User: The target is a nucleic acid-binding protein from bacteria, and the binder is a nanobody.
Target sequence: MGTENVDRPAVADAGPLIHLHEVDALDQLGLFETLLVPKVVWQEATTAGRVPAAALRRLESVRQVDDPPAEQAVSFDLLDAGERACLRLCRHERIGLFLTDDLEAREAAQKEGIRPVGSLGIVLRANREGRLTKQTARRTLEALRDQSTLFVRPALVSRVIAKLKNG
Starting nanobody, the first template, numbered sequentially along the chain: QVQLVESGGGLVQAGGSLRLSCAASGFTYDVWRMEWYRQAPGKEREGLALIYTDGHGTRYADSVKGRFTISRDNAKNTVYLQMNSLKPEDTAVYYCNVAELTEDGGILNYWGQGTQVTVSA

Backbone model:
């Protein structure tokens, strides 16, 4: 029964790349078989986000891809260019999983039937799939709260910790 | 049960003002964002203004910027839309929307039934 993580393509925004790197958990993105990263997101993460390009290249699942063609602007323009590129890529490639830490981007994804997952959710999934022990996942979640640039409510971190698998 | 009740709509002459209210209740979790939308016959629903409850401020659509002001009562889940310098093209059903941030990080949206605003020439 070792098939839990196969054939799950996802698109990643800069947030999870940056925040997981900041807490030494970037390798947990290996739980995704294919992870598409638009060029604009790659540039954001590796320049302003300070994620070493080599760290991303070491992840076999990560694929830098061209940005999809521009589309009509949204009503409030609440999303940045990377978030818009990610959602366009999800639509064009028919990918239903979008990694983002931004609440506006999460909501936009949900409205289109695209499932958003943030950095906390990635760590929880890594724990539930046996990549991280409960203790390591807990420390990683606490580091996301206390040591990363992730803006997150402490109560949400506590709730995710409560969901960790220990048996 | 979550309930949203809009009020304050009506008939007003061009150049006039109205203040809409949306009283929201019955939430299990934190209200994160409150918004006003409108929909005129035969048109798509248009977002007008939003306010965040966590201090991130407000946003306005270009079509209403400078004329409409969104505000909320900090002690209650009530959101207001002050509409000034009304034009006939502002005629529509006005809806409030409230986003609830659930304990697992999900976002739930709730809609009111709407209140009619009619602006006569």
């Amino acid at each position: 029964m070792g098939t839990e993580n196969v054939d799950r393509p996802a698109v990643a925004d800069a947030g999870p790349l940056i925040h997981l790197h900041e807490v030494d958990a970037l390798d947990q993105l290996g739980l995704f078989e294919t992870l598409l990263v638009p060029k604009v997101v790659w540039q954001e993460a590796t320049t302003a986000g300070r994620v070493p390009a080599a760290a991303l290249r070491r992840l076999e699942s990560v694929r830098q891809v061209d940005d999809p063609p521009a589309e009509q602007a949204v009503s409030f323009d609440l999303l940045d260019a990377g978030e818009r590129a990610c959602l366009r890529l999800c639509r064009h490639e028919r990918i239903g999983l979008f990694l983002t830490d931004d609440l506006e981007a999460r909501e936009a994804a949900q409205k289109e039937g695209i499932r958003p997952v943030g950095s906390l959710g990635i760590v929880l999934r890594a724990n539930r799939e046996g990549r991280l022990t409960k203790q390591t996942a807990r420390r990683t979640l606490e580091a996301l709260r206390d040591q990363s640039t992730l803006f997150v409510r402490p109560a949400l971190v506590s709730r995710v910790i409560a969901k960790l698998k220990n048996g | 049960q979550v309930q949203l009740v809009e009020s304050g709509g009506g008939l007003v002459q061009a150049g006039g003002s109205l203040r809409l209210s949306c009283a929201a209740s019955g939430f299990t979790y934190d209200v994160w964002r409150m918004e006003w939308y409108r929909q005129a016959p035969g048109k798509e629903r248009e977002g007008l203004a939003l306010i965040y409850t966590d201090g991130h401020g407000t946003r306005y659509a270009d079509s209403v910027k400078g004329r409409f002001t969104i505000s909320r009562d900090n002690a209650k889940n009530t959101v207001y839309l002050q509409m000034n310098s009304l034009k006939p093209e502002d005629t529509a059903v006005y809806y409030c929307n409230v986003a609830e941030l659930t304990e697992d990080g999900g976002i739930l949206n709730y809609w009111g039934q709407g209140t009619q605003v009619t602006v006569s020439a």
Every structure and every verdict on binding here is computed, not measured. The first mutant carries V31D in CDR1 and A99L in CDR3. How does it compare with the template?

Reply: It is predicted to bind more weakly, so the template stays. V31D swaps an oily side chain for a negatively charged one, while A99L enlarges a small oily one. The model can't place either the template or the mutant on the target with confidence, so there are no reliable contacts to explain the drop, and the pair doesn't show which mutation matters.

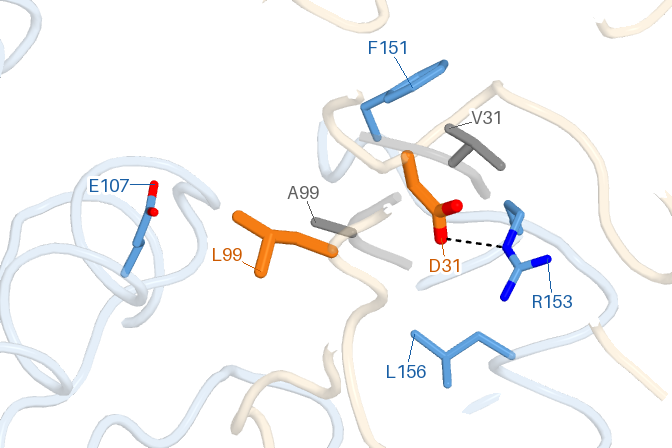
V31D and A99L in close-up, with the old side chains in gray, the new ones in orange, and the target's Glu107, Phe151, Arg153 and Leu156 in blue. These views use one predicted model apiece and draw its polar contacts as dashes; some don't hold up in repeat predictions, and the text doesn't count them.

User: What if V31D is made alone on that same template?

Reply: Predicted affinity decreases again. This time the aspartate is the only change, so the loss belongs to it. Position 31 may simply tolerate a charge less well than valine's oily side chain, but that is an inference from chemistry. Neither version has a trustworthy placement to check it against.

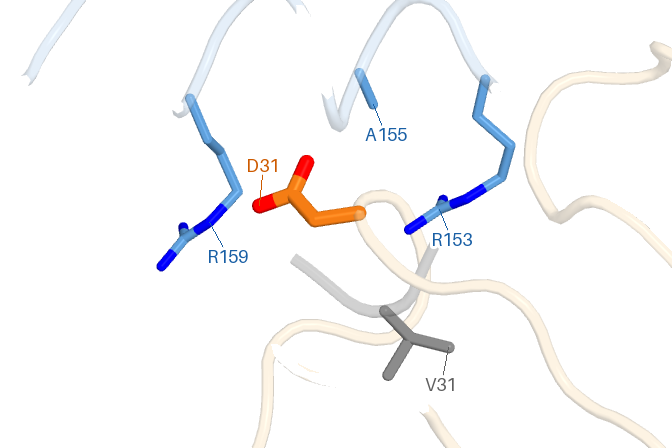
V31D in close-up, with the target's Arg153, Ala155 and Arg159.

User: Keep V31D and add I107V, which trims an oily CDR3 side chain slightly. What happens to the starting template then?

Reply: This mutant is also predicted to be worse than the template. V31D is deleterious by itself, so it may account for the result, but the pair can't say what I107V contributes. The interface remains too uncertain to read.

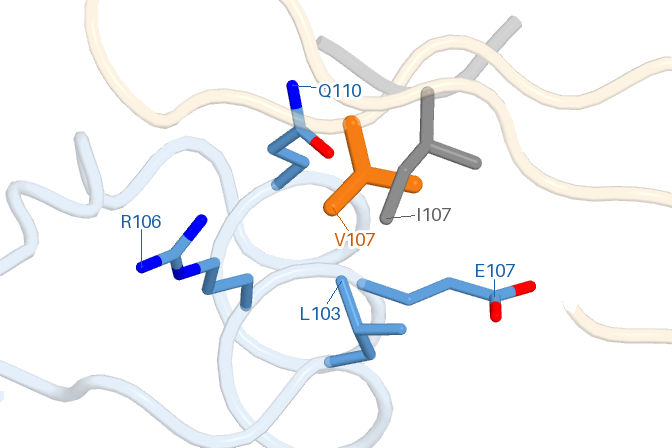
I107V in close-up, with the target's Leu103, Arg106, Glu107 and Gln110.

User: Then test I107V by itself. Isoleucine and valine are both oily and branched, and differ by one carbon. Does it matter?

Reply: Yes, I107V alone is predicted to be deleterious, and the template is unchanged. Valine fills a little less space, which may cost some packing, but no confident contact at 107 shows this.

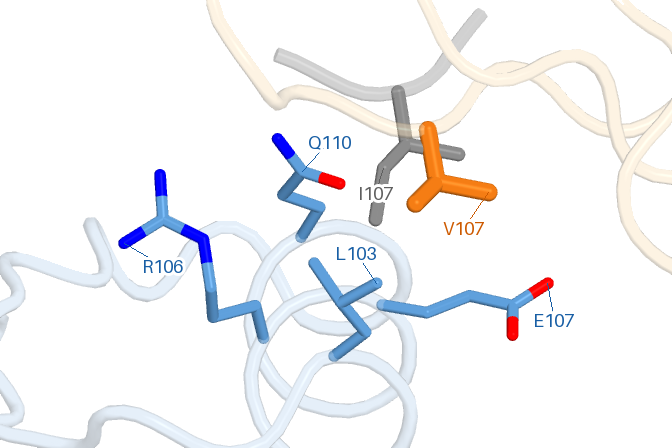
I107V as a single mutation, with the target's Leu103, Arg106, Glu107 and Gln110.

User: Next is T53P in CDR2. It replaces a small polar residue with proline, which has no hydroxyl and a stiffer backbone. How does it do on the starting template?

Reply: It is predicted to bind more weakly, so Thr53 stays. Losing the hydroxyl or stiffening the loop could be responsible. Without a dependable placement before or after, the contacts can't decide.

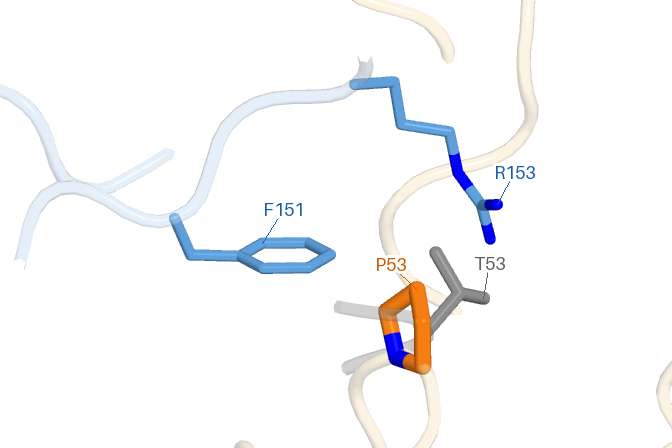
T53P in close-up, with the target's Phe151 and Arg153.

User: Now two glycines change together: G47H in the framework and G105S in CDR3. Do the added side chains help?

Reply: No, predicted affinity decreases. Histidine is much bulkier than glycine, and serine adds a small polar group. Either might disturb a spot where glycine fits, but the two are not separated, and no reliable contacts point to one over the other.

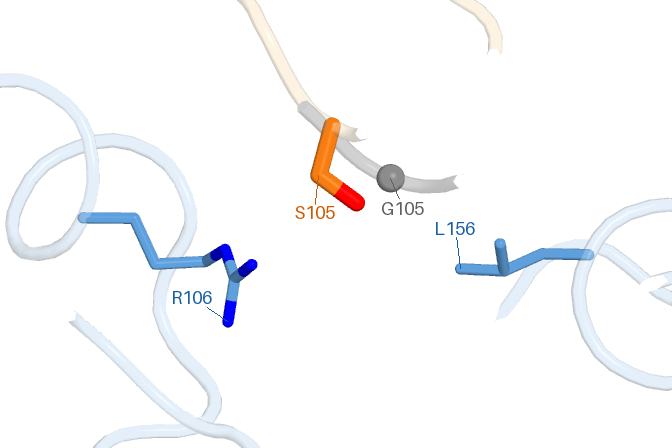
G105S in close-up, with the target's Arg106 and Leu156.

User: What about D104L with N109M, both in CDR3? One removes a negative charge, the other a polar amide, and both put in oily side chains.

Reply: The double mutant is predicted to be deleterious, and the template holds. Making this loop oilier at two places may suit the target poorly. That is only a guess from polarity, since the model gives no confident interface for either design.

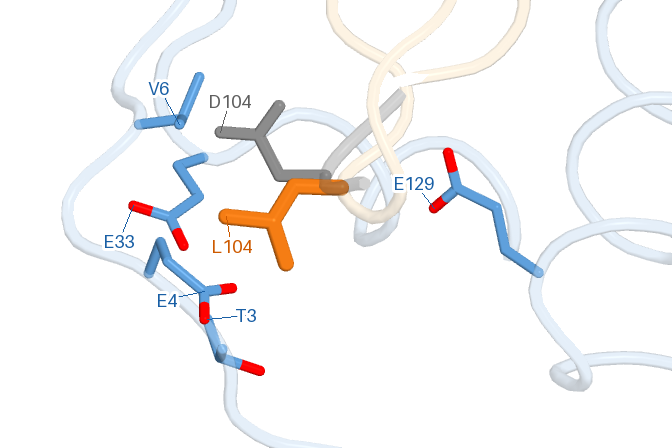
D104L in close-up, with the target's Thr3, Glu4, Val6, Glu33 and Glu129.

User: Try Y52L in CDR2 with L101F in CDR3. An aromatic ring is lost at one site and gained at the other. Does that balance out?

Reply: It doesn't: this mutant is predicted to bind more weakly than the template. The two rings are evidently not interchangeable between these positions, though which mutation does the harm is unresolved. Again, there are no firm contacts to consult.

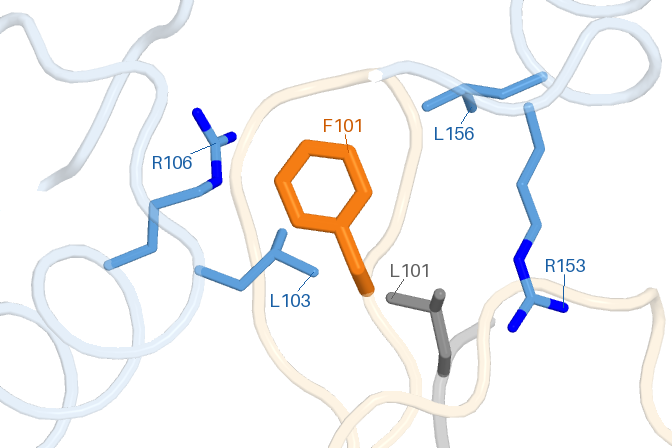
L101F in close-up, with the target's Leu103, Arg106, Arg153 and Leu156.

User: Y52F is gentler, removing only the tyrosine's hydroxyl. Paired with I107V, how does it fare?

Reply: Predicted affinity decreases here too. I107V is already deleterious alone on this template, so the result doesn't show that the hydroxyl matters. The placement is still too uncertain to reveal what Tyr52 does.

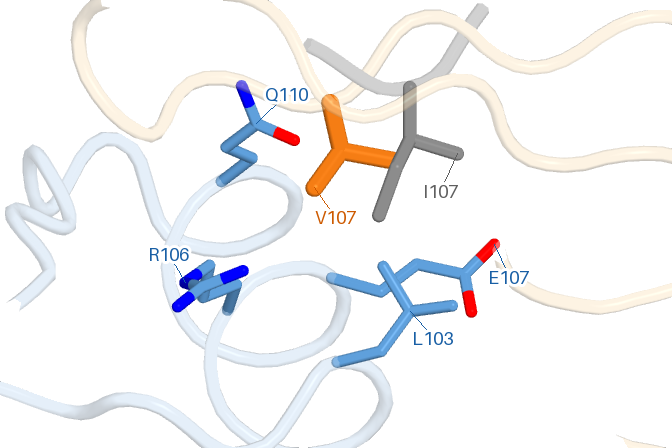
I107V in close-up, from the mutant that also carries Y52F, with the target's Leu103, Arg106, Glu107 and Gln110.

User: I107V comes up once more, now beside G106Q. Glycine has no side chain, whereas glutamine is long and polar. What does this CDR3 pair do?

Reply: It is predicted to bind far more tightly, and it becomes the new template. The model now places the nanobody confidently. Gln106 packs against the target's Gln110, while Val107 packs against Glu107 and its backbone hydrogen-bonds to Gln110. Since I107V alone is unfavorable, the gain seems to depend on Gln106 being present, perhaps because it offers a side chain where glycine has none. G106Q alone is not tested.

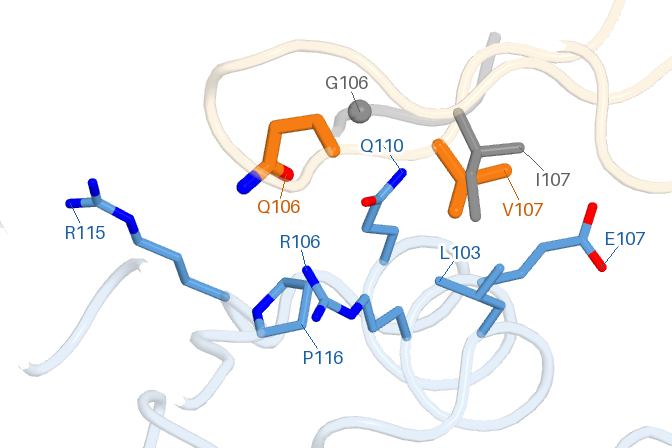
G106Q and I107V in close-up, with the target's Leu103, Arg106, Glu107, Gln110, Arg115 and Pro116.

User: On this new template, E103A removes a negative charge from CDR3 and V107K adds a positive one. What is the result?

Reply: Predicted affinity falls sharply, and the template is kept. Before the change, Glu103 forms a salt bridge with the target's Arg159 and packs against Arg159 and Lys163, with Val107 in the contacts just described. Afterward, no confident interface remains. Alanine cannot form that salt bridge, which probably contributes, but V107K changes at the same time and the blame can't be divided.

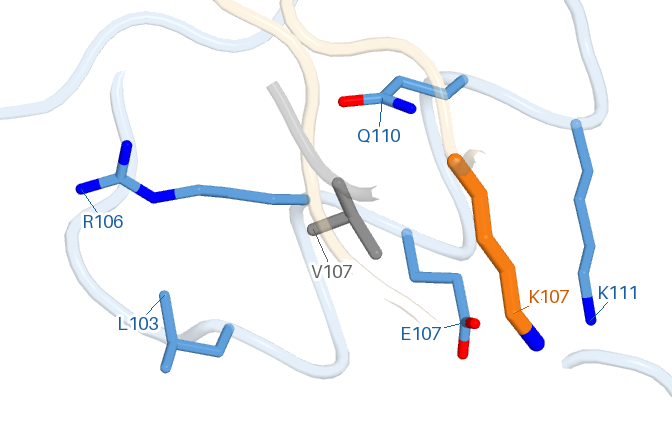
V107K in close-up, with the target's Leu103, Arg106, Glu107, Gln110 and Lys111.

User: Now N109R alone, near the end of CDR3, exchanging a neutral amide for a long, positively charged side chain. Better or worse?

Reply: Much better: N109R is predicted to be strongly beneficial and is carried forward. Asn109 makes a hydrogen bond to the target's Glu107. Arg109 instead forms salt bridges with both Glu104 and Glu107, and packs against Glu107. Positive charge facing two acidic residues is the likely reason. The whole pose also shifts: Tyr29 now packs against Arg153 and Trp32 against Phe151, while Arg33 loses its salt bridge with Glu107, and Tyr52 and Thr53 lose hydrogen bonds to Glu104 and Arg153.

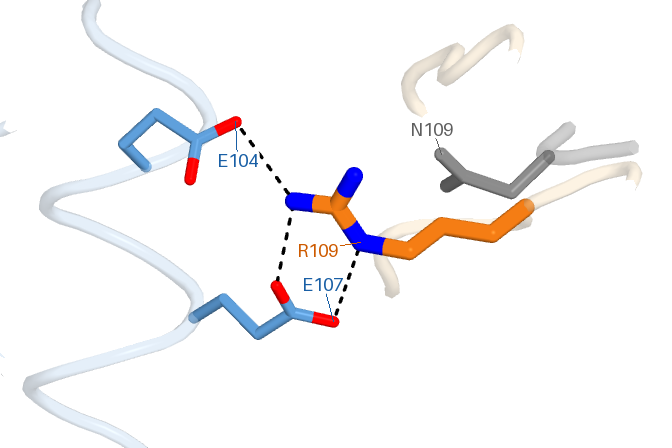
N109R in close-up, with the target's Glu104 and Glu107.

User: T53P and A99L both return, this time together on the N109R template. Does the new setting change their effect?

Reply: It does. The pair is predicted to be beneficial, a plain rather than dramatic gain, and becomes the template. Thr53 and Ala99 have only marginal contact with the target's Phe151 and Leu103. Pro53 packs properly on Phe151, and Leu99 on Leu103 and Glu104. The larger oily surface at 99 is a plausible help, but the two mutations are not separated. Elsewhere, Arg33 trades a salt bridge with Glu104 for one with Asp102 and packs on Phe151, and the backbone of Leu101 gains a hydrogen bond to Arg153. The packing of Tyr29 and Trp32 gained with N109R is lost.

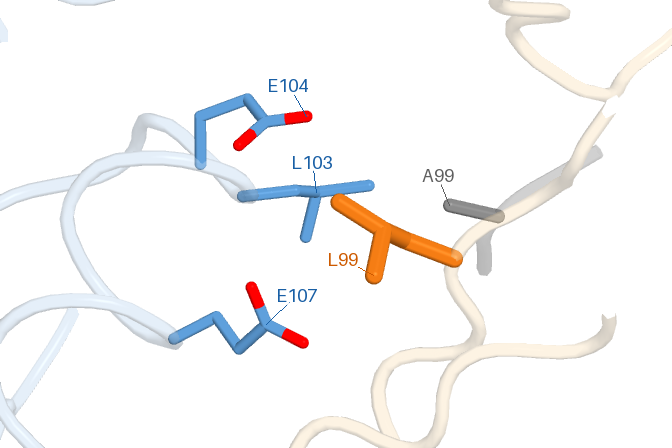
A99L in close-up, with the target's Leu103, Glu104 and Glu107.

User: From there, G47T changes the framework glycine and V107S makes position 107 small and polar. What follows?

Reply: This mutant is predicted to bind far more weakly, so neither mutation is kept. In the template, the backbone of Gly47 hydrogen-bonds to the target's Asp77. Val107 packs against Arg106 and Glu107, with its backbone bonded to Gln110. None of this survives with confidence. Serine offers less oily surface than valine, which may weaken the packing, but G47T could matter just as much.

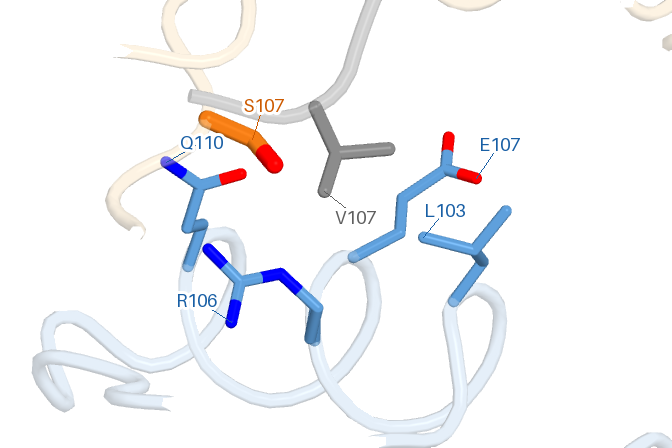
V107S in close-up, with the target's Leu103, Arg106, Glu107 and Gln110.

User: Gln106 has only marginal contact with Gln110 in this template. Would a large aromatic do more? Take Q106F alone.

Reply: Q106F is predicted to be strongly deleterious, even though Phe106 gains packing on the target's Gln110 and Pro116. The pose shifts around it. Trp32 now packs on Leu103 and Phe151, and the backbone of Thr28 bonds to Arg159, but Arg33 loses both its salt bridge with Asp102 and its packing on Phe151. Losing that charge pairing may explain part of the fall. Local contact at 106 is clearly not the whole story.

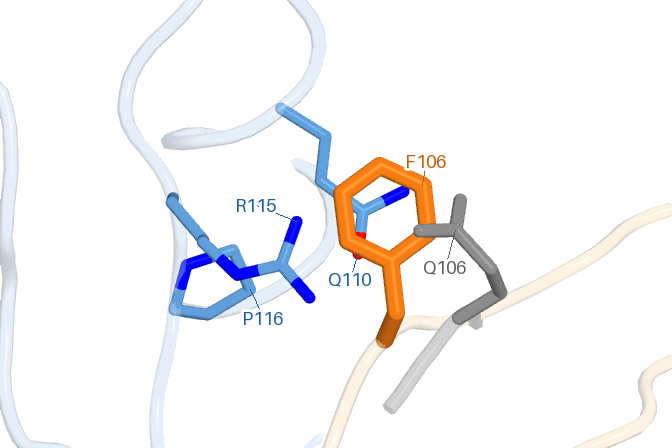
Q106F in close-up, with the target's Gln110, Arg115 and Pro116.

User: With Gln106 still in place, consider Y52L and L101H. CDR2 loses its aromatic ring, and an oily CDR3 residue becomes a polar one.

Reply: Predicted affinity drops steeply, and the template stands. Tyr52 packs on the target's Phe151, while Leu101 packs on Leu103, Arg106 and Leu156 and uses its backbone to bond to Arg153. The mutant has no confident interface at all. Polar histidine is probably a poor match for the oily surface Leu101 covers, though Y52L may share the blame.

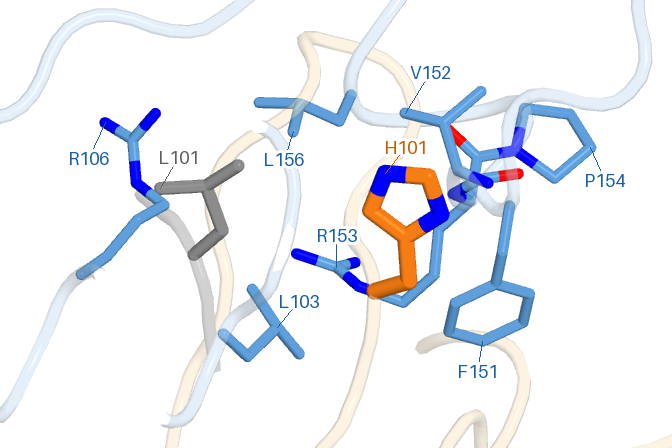
L101H in close-up, with the target's Leu103, Arg106, Phe151, Val152, Arg153, Pro154 and Leu156.

User: Finally, two conservative swaps: L50V in CDR2, and R109K, which keeps the positive charge. Are they tolerated?

Reply: They are not; the pair is predicted to be far worse than the template. The contacts don't explain so large a loss. Val50 still packs on the target's Leu78, as Leu50 does, and Lys109 keeps the salt bridges with Glu104 and Glu107. Arg33 does lose its packing on Phe151, and Leu99 its packing on Glu104, but several small contacts appear elsewhere. Which mutation is responsible remains open.

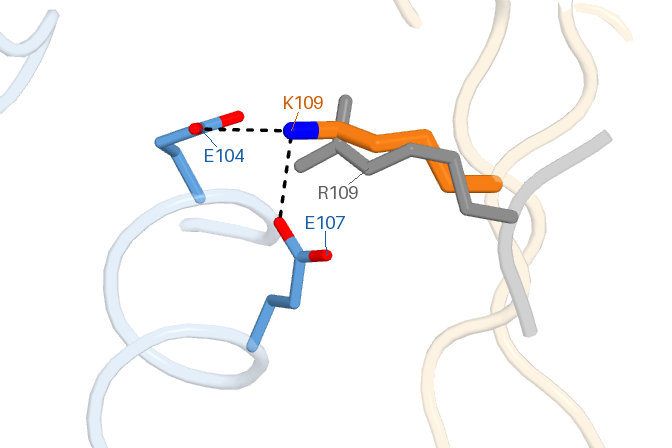
R109K in close-up, with the target's Glu104 and Glu107.

User: Which design ends up on top?

Reply: The template that gained T53P and A99L remains the best predicted design. It differs from the start by T53P, A99L, G106Q, I107V and N109R, and is predicted to bind far more tightly.
Final nanobody sequence: QVQLVESGGGLVQAGGSLRLSCAASGFTYDVWRMEWYRQAPGKEREGLALIYPDGHGTRYADSVKGRFTISRDNAKNTVYLQMNSLKPEDTAVYYCNVLELTEDGQVLRYWGQGTQVTVSA

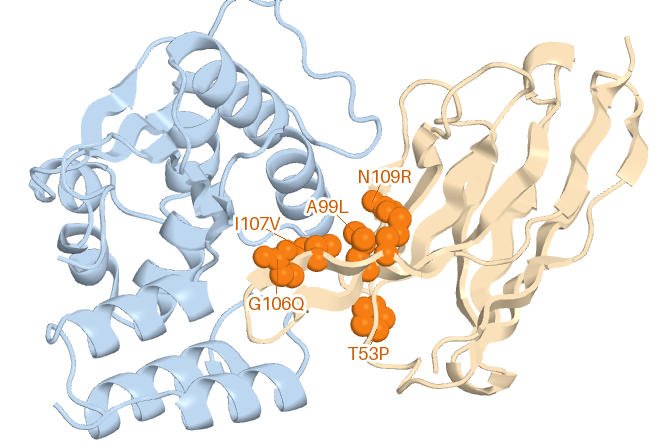
The whole final complex, with the target in pale blue, the nanobody in pale orange, and the side chains that differ from the start as orange spheres.

User: So what does this target want from a binder?

Reply: The predictions favor a CDR3 that matches charge with charge and keeps an oily center. At 109 they favor arginine, facing the target's Glu104 and Glu107. Asparagine is weaker there, and lysine falls well short in a mutant that also carries L50V. Glu103 and Asp104 supply the opposite charge, pairing with Arg159 and Lys163, so removing either looks risky, although each was changed only alongside another residue.

Between these charges, Leu101 covers Leu103 and Leu156, and both phenylalanine and histidine do worse there in paired mutants. Leu99 adds oily contact with Leu103. Gln106 is favored over phenylalanine, and valine at 107 works beside it, although I107V alone hurts the starting design. Lysine and serine at 107 both appear in failing pairs.

In CDR2, Tyr52 and Pro53 pack on Phe151. Proline helps only in the later setting, together with Leu99, and is unfavorable alone at the start. Arg33 and Arg59 answer the acidic Asp102, with Arg59 also reaching Glu83. Gly47 is best left alone, since both of its replacements sit in weaker mutants.

What to avoid most clearly is aspartate at 31, which lowers the prediction alone and in both pairs. More negative charge near Asp77 and Glu104 also looks unwise, because the binder's Glu46 and Glu35 already sit close to them. Changing those two is an untested idea. Whether any of these designs truly binds is still unknown.